# A nanobody against an archaeal ArnR1-like winged helix-turn-helix protein

Target, an archaeal protein containing an ArnR1-like winged helix-turn-helix domain: METRRSKLEIYLEVLKIVKGGTDKPTRIMYQANISWQPLMKILSSMVSQELIEEIDMTSGGRRRDKRTSRIYVITMKGEQVIRYFKGVKDFELKDVNIPL

Starting nanobody: QVQLQESGGGSVQAGGSLTLSCAASGYTSSIILMGWFRQAPGKENEGVAAIFLIFDVITYADSVKGRFTISRDNAKDTVYLRMNSLKPEDTAIYYCASVSVSRYGRDPKYYWGQGTQVTVSS

This is the structural model for those sequences.
Amino acid sequence: METRRSKLEIYLEVLKIVKGGTDKPTRIMYQANISWQPLMKILSSMVSQELIEEIDMTSGGRRRDKRTSRIYVITMKGEQVIRYFKGVKDFELKDVNIPL
Amino acid sequence: QVQLQESGGGSVQAGGSLTLSCAASGYTSSIILMGWFRQAPGKENEGVAAIFLIFDVITYADSVKGRFTISRDNAKDTVYLRMNSLKPEDTAIYYCASVSVSRYGRDPKYYWGQGTQVTVSS
Repeated sequence: METRRSKLEIYLEVLKIVKGGTDKPTRIMYQANISWQPLMKILSSMVSQELIEEIDMTSGGRRRDKRTSRIYVITMKGEQVIRYFKGVKDFELKDVNIPL
Repeated sequence: QVQLQESGGGSVQAGGSLTLSCAASGYTSSIILMGWFRQAPGKENEGVAAIFLIFDVITYADSVKGRFTISRDNAKDTVYLRMNSLKPEDTAIYYCASVSVSRYGRDPKYYWGQGTQVTVSS
């Protein structure tokens, strides 16, 4: 995999990984091949914009590892964003489809 | 659902500057992308600049890169196009357009403003 990805390509890849059912942030990190701090910023932005939901699975859970108890699942809005940008690598005007 | 209103057009000498605004109203939380398009007489509509609001990812047409800047305010309801170093070939009607998605929508919805004239004279 080429490591030089556009900003949009990285964001869409993370969103697609979550759509595919990878819900744990450490696993998302490895699949997307990005470091932790950038990933957490991306996930936070996606939650705030309702593209994904953050679910706290720590109810009755272990005290040692609270971070791994948070998972992410895609919303219908997130799925629509993926569909709109299908096949896009770099964000170019030719990729902006706004019919008359 | 969404209404777009452009403002800021006008006449300017070559080398001058103008800033266009596009104010969105209605169901603005659904907007994921806003862009500027232009059409000169006898020419096809062409994209000028666009912003993917979700992550502030921006793109420009090659012909305006380095001269034009697209931006938005903190409220996310208004997008601007700052146009510097204007040339006669930038003369056109400039349109704001947007893409919306919703939690229950099957397909994106598209909206266009009514346009604002920009005239650049030699």

The site combined helical target residues, including Leu8, Tyr11, Gln80 and Tyr84, with a C-terminal stretch running through Phe91 to Leu100. The nanobody's CDR1 and CDR2 covered a hydrophobic patch around target Phe91, while CDR3 and the framework held the tail around target Ile98. Numbering is sequential along each chain and follows no antibody scheme.

Binding was never measured; all structures and outcomes here came from prediction. Each variant was compared with the template, the best design up to that point.

## The rim of the site and CDR3

With serine 29 changed to glutamate and isoleucine 58 to threonine, predicted binding outperformed the starting design, and this variant became the template. The old residues, in CDR1 and CDR2, had only grazed target Lys77 and Phe91, and the new ones made no steady contact. Elsewhere, binder Ser30 gained a hydrogen bond to target Lys77, and binder Pro108 and Tyr110 settled against target Gln80 and Tyr84, although CDR2 lost some packing. The benefit may have been indirect, and neither mutation was tested alone.

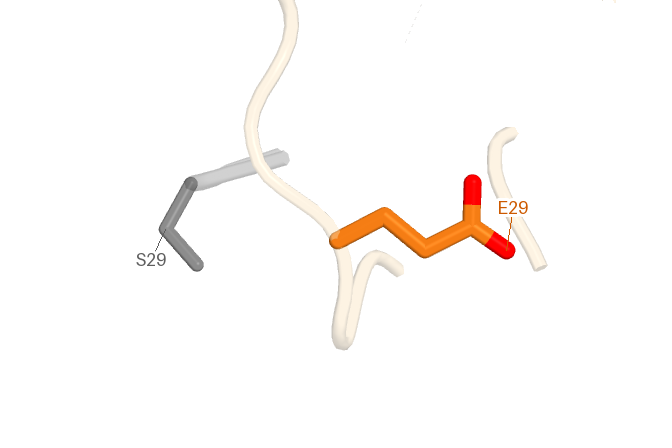
Serine 29 to glutamate, with the old binder laid onto the new pose: old side chains are gray, new ones orange and target residues blue, though none is near enough to be drawn here. These views use one predicted model apiece and draw its polar contacts as dashes; the description keeps to bonds found in a majority of the models.

The arginine 103 to glutamate variant behaved in the model as a severely compromised binder. Neither side chain did more than brush the target near Met76. However, the arginine had formed a salt bridge with target Glu53 in the starting design, so a negative charge probably suited this acidic neighborhood poorly.

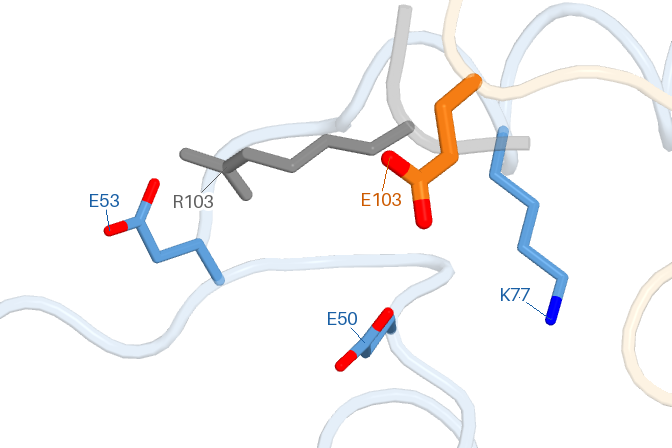
Arginine 103 to glutamate, with target Glu50, Glu53 and Lys77.

The sequence containing valine 57 to isoleucine and serine 98 to valine was predicted to bind more loosely. Binder Ile57 reached target Lys7 and Leu8, where valine had held no steady contact, while position 98 lost its faint touch on target Ile98. The added packing left the decline unexplained.

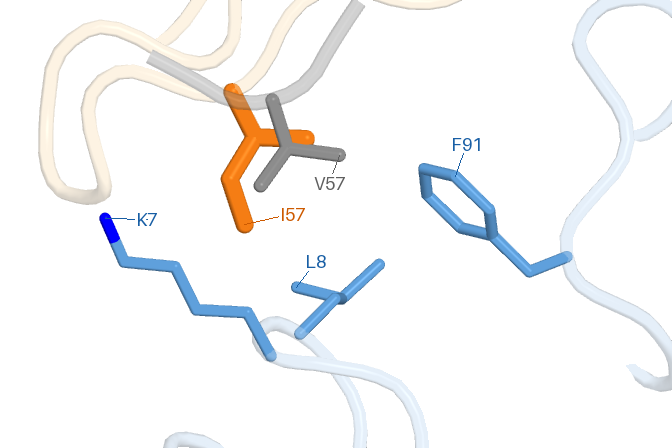
Valine 57 to isoleucine, with target Lys7, Leu8 and Phe91.

Tyrosine 110 to proline appeared to impair predicted binding greatly. The CDR3 tyrosine had spanned target Tyr84, Ile98 and Pro99, whereas proline reached only Pro99. A broad ring seemed necessary to bridge helix and tail, and proline may also have strained the loop.

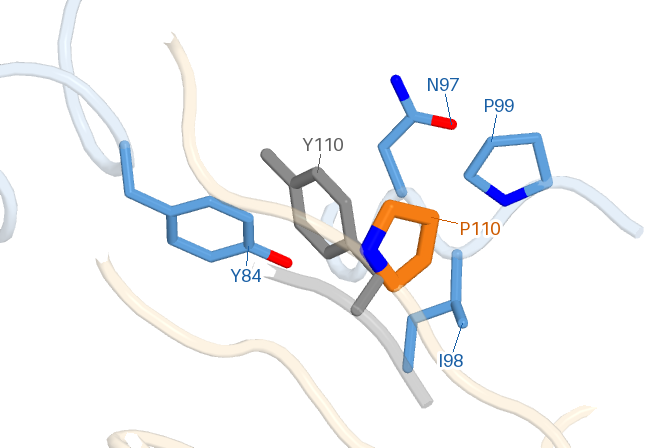
Tyrosine 110 to proline, with target Tyr84, Ile98 and Pro99.

I'd call serine 102 to threonine with arginine 103 to leucine a loser for predicted binding. The backbone hydrogen bond from position 102 to target Gln80 disappeared, and leucine, like arginine, merely skimmed target Met76 and Lys77. Either the missing bond or the missing positive charge could have been responsible.

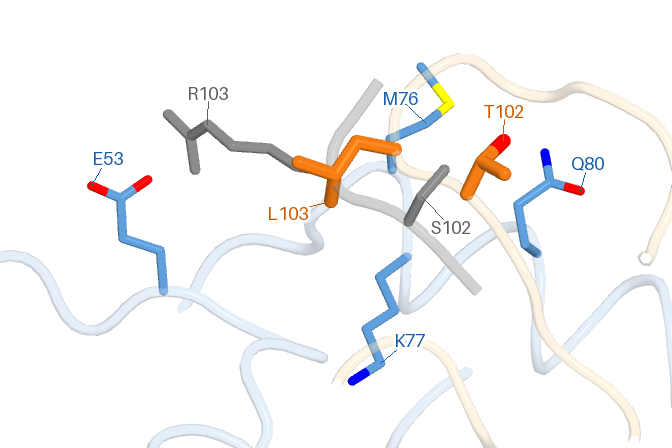
Serine 102 to threonine and arginine 103 to leucine, with target Glu53, Met76, Lys77 and Gln80.

With alanine 97 changed to phenylalanine and serine 102 to asparagine, modelled recognition was far poorer than in the template. Asparagine kept the backbone bond to target Gln80, and phenylalanine added target Val96 to the existing Ile98 contact. Yet binder Val99 lost target Ile98, and binder Ile32 lost target Val81, suggesting that the bulky ring displaced its neighbors.

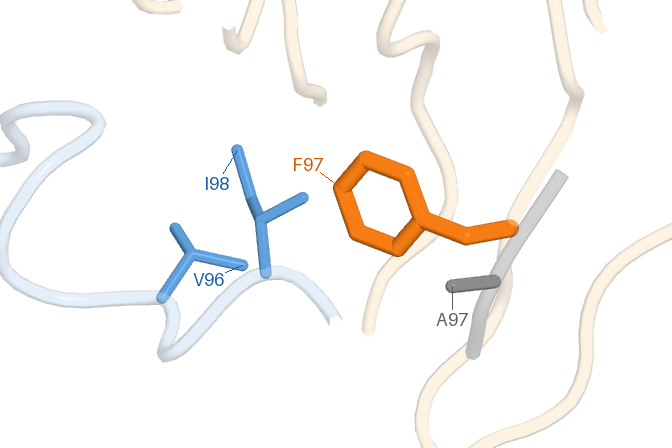
Alanine 97 to phenylalanine, with target Val96 and Ile98.

## CDR2 and the surrounding loops

The phenylalanine 55 to leucine variant outperformed the template in predicted binding and replaced it. Both side chains, at the tip of CDR2, lay against target Lys7, Leu8 and Tyr11. With the partners unchanged, the contacts gave no explanation, though a smaller, flexible hydrophobic group may have fitted this helix face more comfortably.

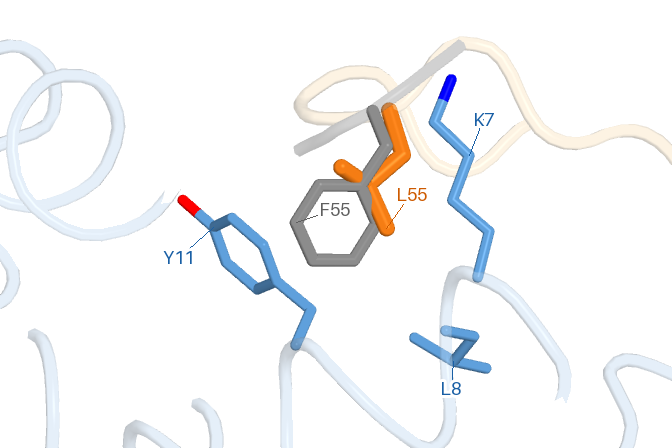
Phenylalanine 55 to leucine, with target Lys7, Leu8 and Tyr11.

The variant with phenylalanine 52 to isoleucine and aspartate 107 to tyrosine behaved in the model as roughly equivalent to the template, which was retained. Isoleucine preserved the packing on target Leu8, Phe85 and Phe91, so an aromatic ring seemed dispensable there. Tyrosine exchanged a salt bridge to target Arg83 for packing against it. Opposing effects could have cancelled.

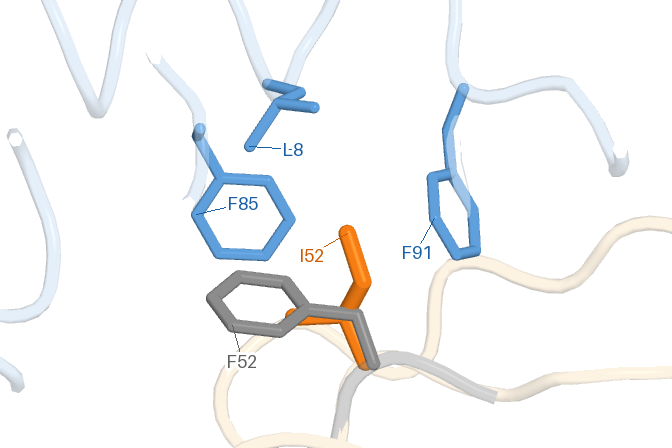
Phenylalanine 52 to isoleucine, with target Leu8, Phe85 and Phe91.

The sequence containing leucine 33 to isoleucine and leucine 55 to arginine was predicted to bind much more loosely. Binder Leu33 had nestled among target Tyr84, Phe85 and Phe91, and Leu55 against Lys7, Leu8 and Tyr11, but the variant could not be placed reliably. Altered branching in the aromatic cluster and a positive charge beside target Lys7 were both plausible causes.

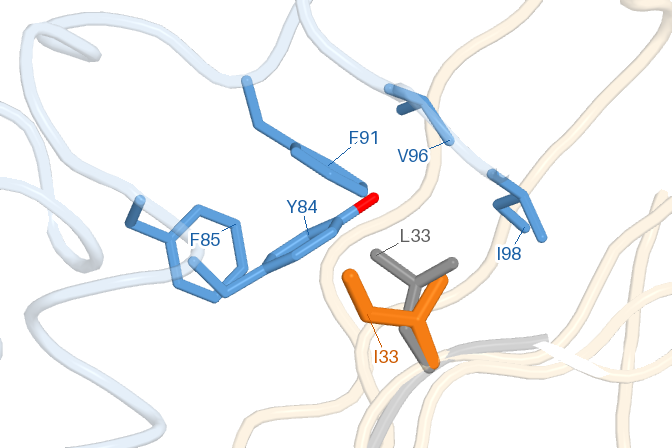
Leucine 33 to isoleucine, laid onto the earlier design's pose, with target Tyr84, Phe85 and Phe91.

Leucine 55 to phenylalanine with arginine 106 to proline appeared to impair predicted binding severely. The restored ring left target Leu8 for Met46 and Leu51, keeping Tyr11 and making a backbone bond to Lys7. In CDR3, proline lost the backbone hydrogen bond to target Arg83. Proline has no amide hydrogen and restricts the backbone, which may have compounded the return to a less favored residue at 55.

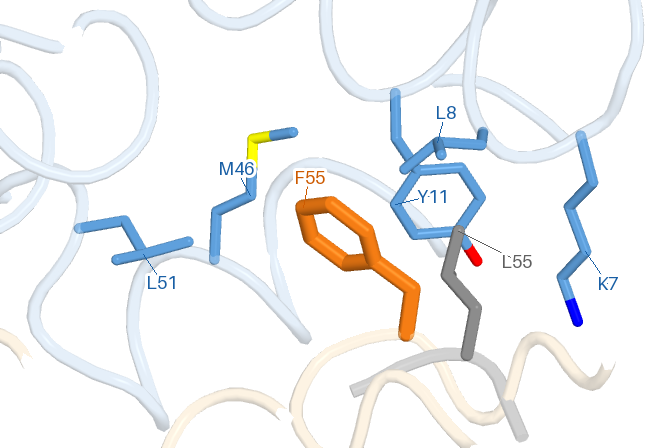
Leucine 55 to phenylalanine, with target Lys7, Leu8, Tyr11, Met46 and Leu51.

I'd count isoleucine 51 to glutamate as a loss for predicted binding. Isoleucine had only brushed target Phe91, and glutamate made no lasting contact. Binder Leu33 and Ala50 lost their packing on target Phe91 and Val96, respectively, so the isoleucine probably mattered as hydrophobic support for the binding surface.

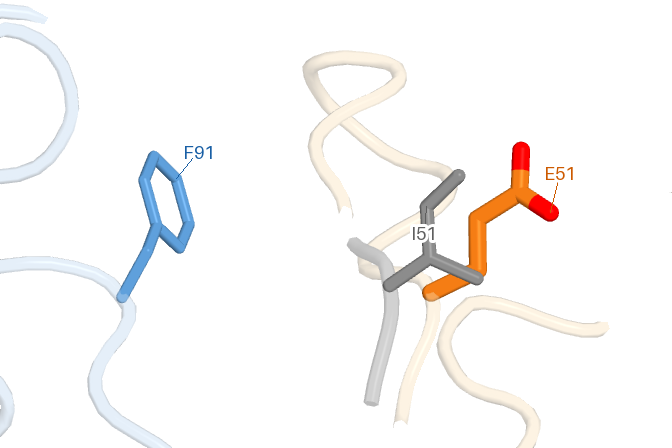
Isoleucine 51 to glutamate, with target Phe91.

In the variant with leucine 55 to phenylalanine and glycine 105 to serine, computed recognition was poorer than in the template. Phenylalanine touched target Lys7, Tyr11 and Ile42 but again left Leu8. Serine preserved the backbone bond to target Gln80, so the reversion at 55 might alone have accounted for the decline.

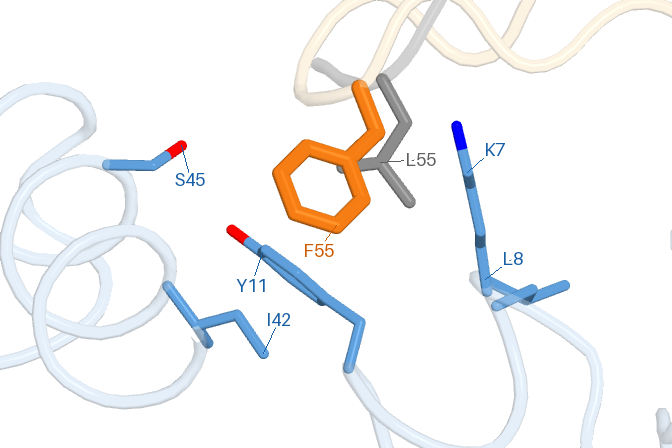
Leucine 55 to phenylalanine, with target Lys7, Leu8, Tyr11 and Ile42.

## The target's tail and the Gln49 edge

The variant with serine 98 to glycine and tyrosine 110 to arginine underperformed the template in predicted binding. Arginine retained target Tyr84 and Pro99 and hydrogen-bonded to the backbone of Asn97, but lost Ile98. Glycine gave up serine's marginal touch on that same residue, and binder Val99 also lost it. The new polar bond apparently did not make up for the missing hydrophobic cover.

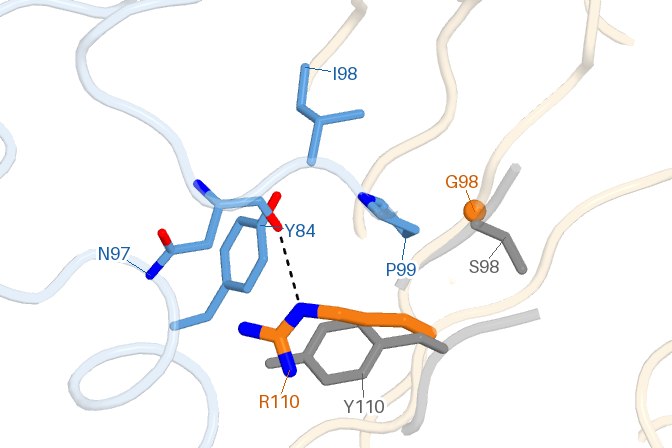
Tyrosine 110 to arginine and serine 98 to glycine, with target Tyr84, Asn97, Ile98 and Pro99.

The variant with isoleucine 54 to threonine and serine 102 to arginine behaved as a compromised binder in the model. Threonine kept the packing on target Tyr11 and Gln49 and added a hydrogen bond to Gln49, while arginine maintained the backbone bond to target Gln80. These contacts did not account for the drop.

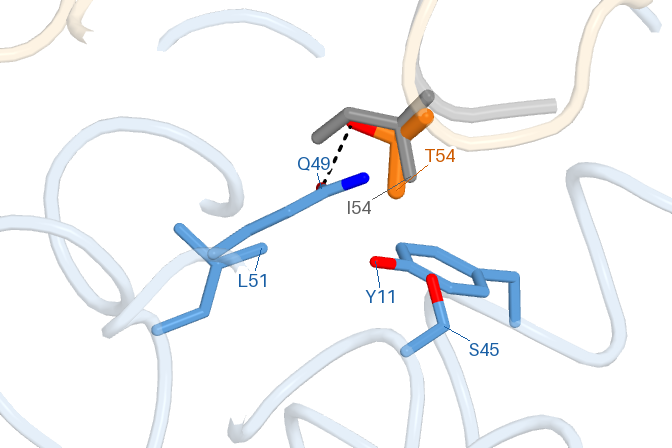
Isoleucine 54 to threonine, with target Tyr11 and Gln49.

The sequence containing glycine 105 to isoleucine and tyrosine 110 to valine was expected to bind far more loosely. The backbone bond from 105 to target Gln80 survived, but valine reached only target Ile98, losing Tyr84 and Pro99. This agreed with a need for breadth at 110, although replacing the flexible glycine could also have hurt.

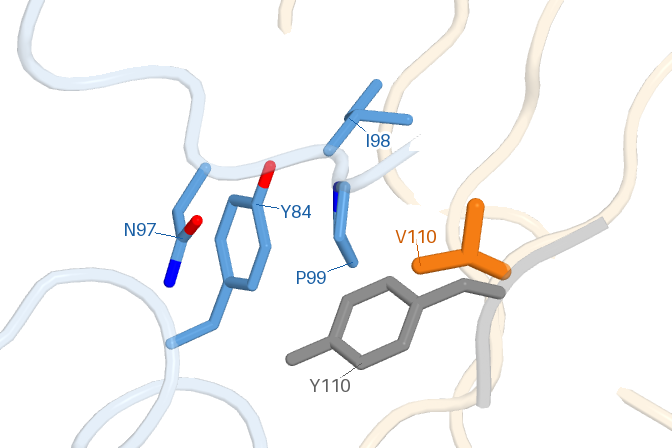
Tyrosine 110 to valine, with target Tyr84, Ile98 and Pro99.

Threonine 58 to histidine with alanine 97 to lysine appeared to damage predicted binding badly. Histidine lost threonine's light touch on target Phe91. Lysine left target Ile98 and only grazed Leu100, and the pose shifted, with binder Leu33, Phe37 and Ala50 losing hydrophobic contacts. A long, charged side chain probably could not be buried where alanine had sat.

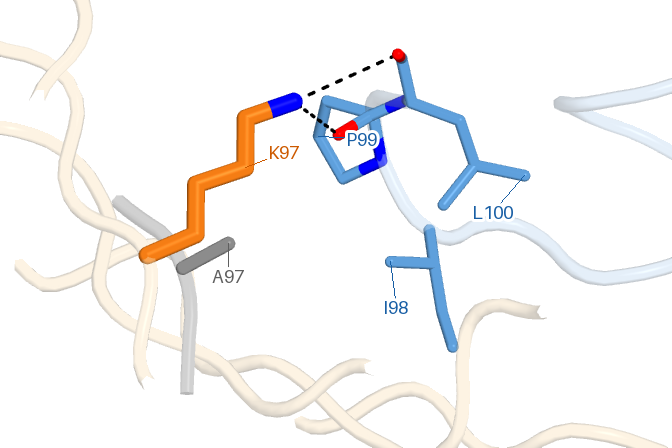
Alanine 97 to lysine, with target Ile98, Pro99 and Leu100.

## The hydrophobic patch under CDR1 and CDR2

I'd call leucine 33 to arginine with isoleucine 54 to threonine a heavy loser for predicted binding. Arginine packed against and hydrogen-bonded to target Tyr84 but abandoned Phe85 and Phe91. Threonine kept target Gln49 and lost Tyr11, and binder Thr59 lost its bond to the backbone of target Leu93. Charge in the aromatic cluster was a likely, though unisolated, cause.

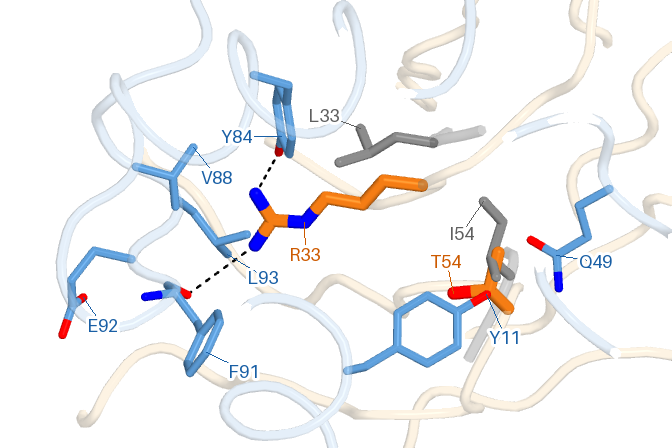
Leucine 33 to arginine and isoleucine 54 to threonine, with target Tyr11, Gln49, Tyr84 and Phe91.

In the leucine 55 to tryptophan variant, predicted recognition was poorer than in the template. Tryptophan retained target Lys7, Leu8 and Tyr11 and extended to Leu12, while binder Arg106 came close to the like-charged target Arg83. As with phenylalanine, a larger ring seemed to fit less well than leucine.

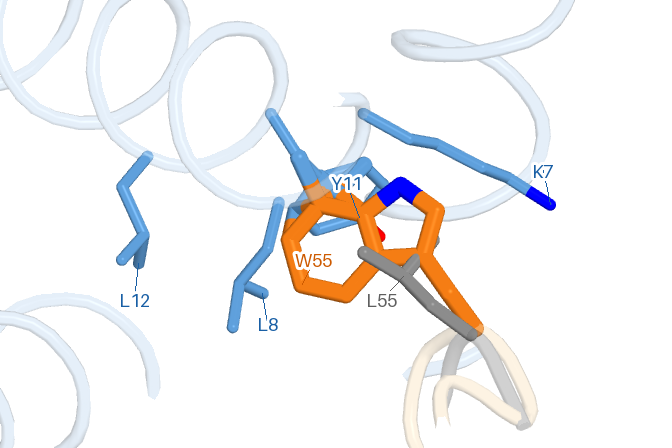
Leucine 55 to tryptophan, with target Lys7, Leu8, Tyr11 and Leu12.

The isoleucine 32 to alanine variant fell below the template in predicted binding. Alanine could not reach target Val81 as isoleucine had, and neighboring binder Leu33 lost target Tyr84. The truncation probably left a gap at the edge of the patch.

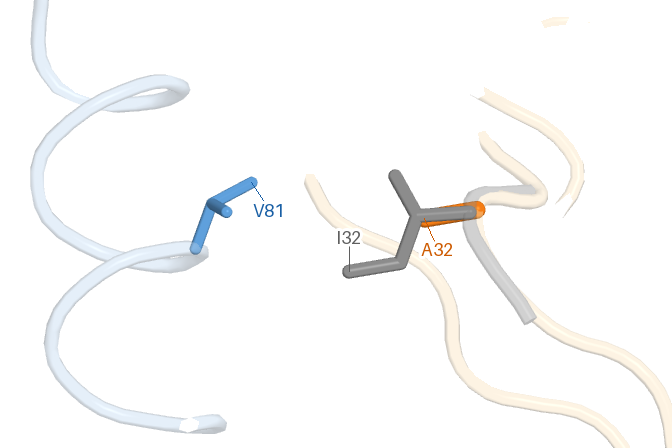
Isoleucine 32 to alanine, with target Val81.

## What the target wants from a binder

The best design carried serine 29 to glutamate, phenylalanine 55 to leucine and isoleucine 58 to threonine. Its predicted binding was far better than the starting design's, and its interface was modelled confidently.

Final nanobody: QVQLQESGGGSVQAGGSLTLSCAASGYTESIILMGWFRQAPGKENEGVAAIFLILDVTTYADSVKGRFTISRDNAKDTVYLRMNSLKPEDTAIYYCASVSVSRYGRDPKYYWGQGTQVTVSS

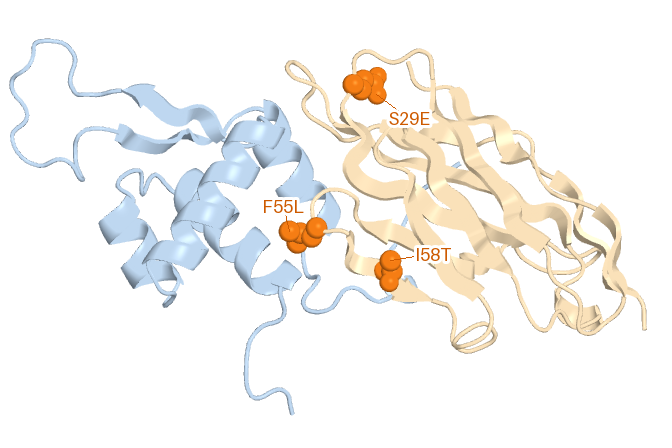
The whole final complex, with the target pale blue, the binder pale orange and side chains that differ from the start as orange spheres.

The predictions favored a closely fitted hydrophobic center: binder Ile32 on target Val81, Leu33 among target Tyr84, Phe85 and Phe91, and a hydrophobic residue at 52, with Ile51 as likely support. Against target Lys7, Leu8 and Tyr11, they preferred leucine at 55 to larger rings. The target's tail was best served by a small residue at binder 97 and a broad tyrosine at 110, alongside framework Phe37 and Trp112.

Polar contacts lined the rim. Binder Ser30 bonded to target Lys77, Thr59 to the backbone of target Phe91 and Leu93, and the CDR3 backbone to target Gln80 and Arg83. Binder Arg103 and Asp107 paired with target Glu50 and Arg83, respectively.

The predictions argued against an acid at 51 or 103 and against shortening 32 or 110. Less certainly, because these came in paired mutations, they disfavored charge at 33, 55 or 97, bulk at 97 and proline at 106. Extra contacts alone did not reliably improve predicted binding.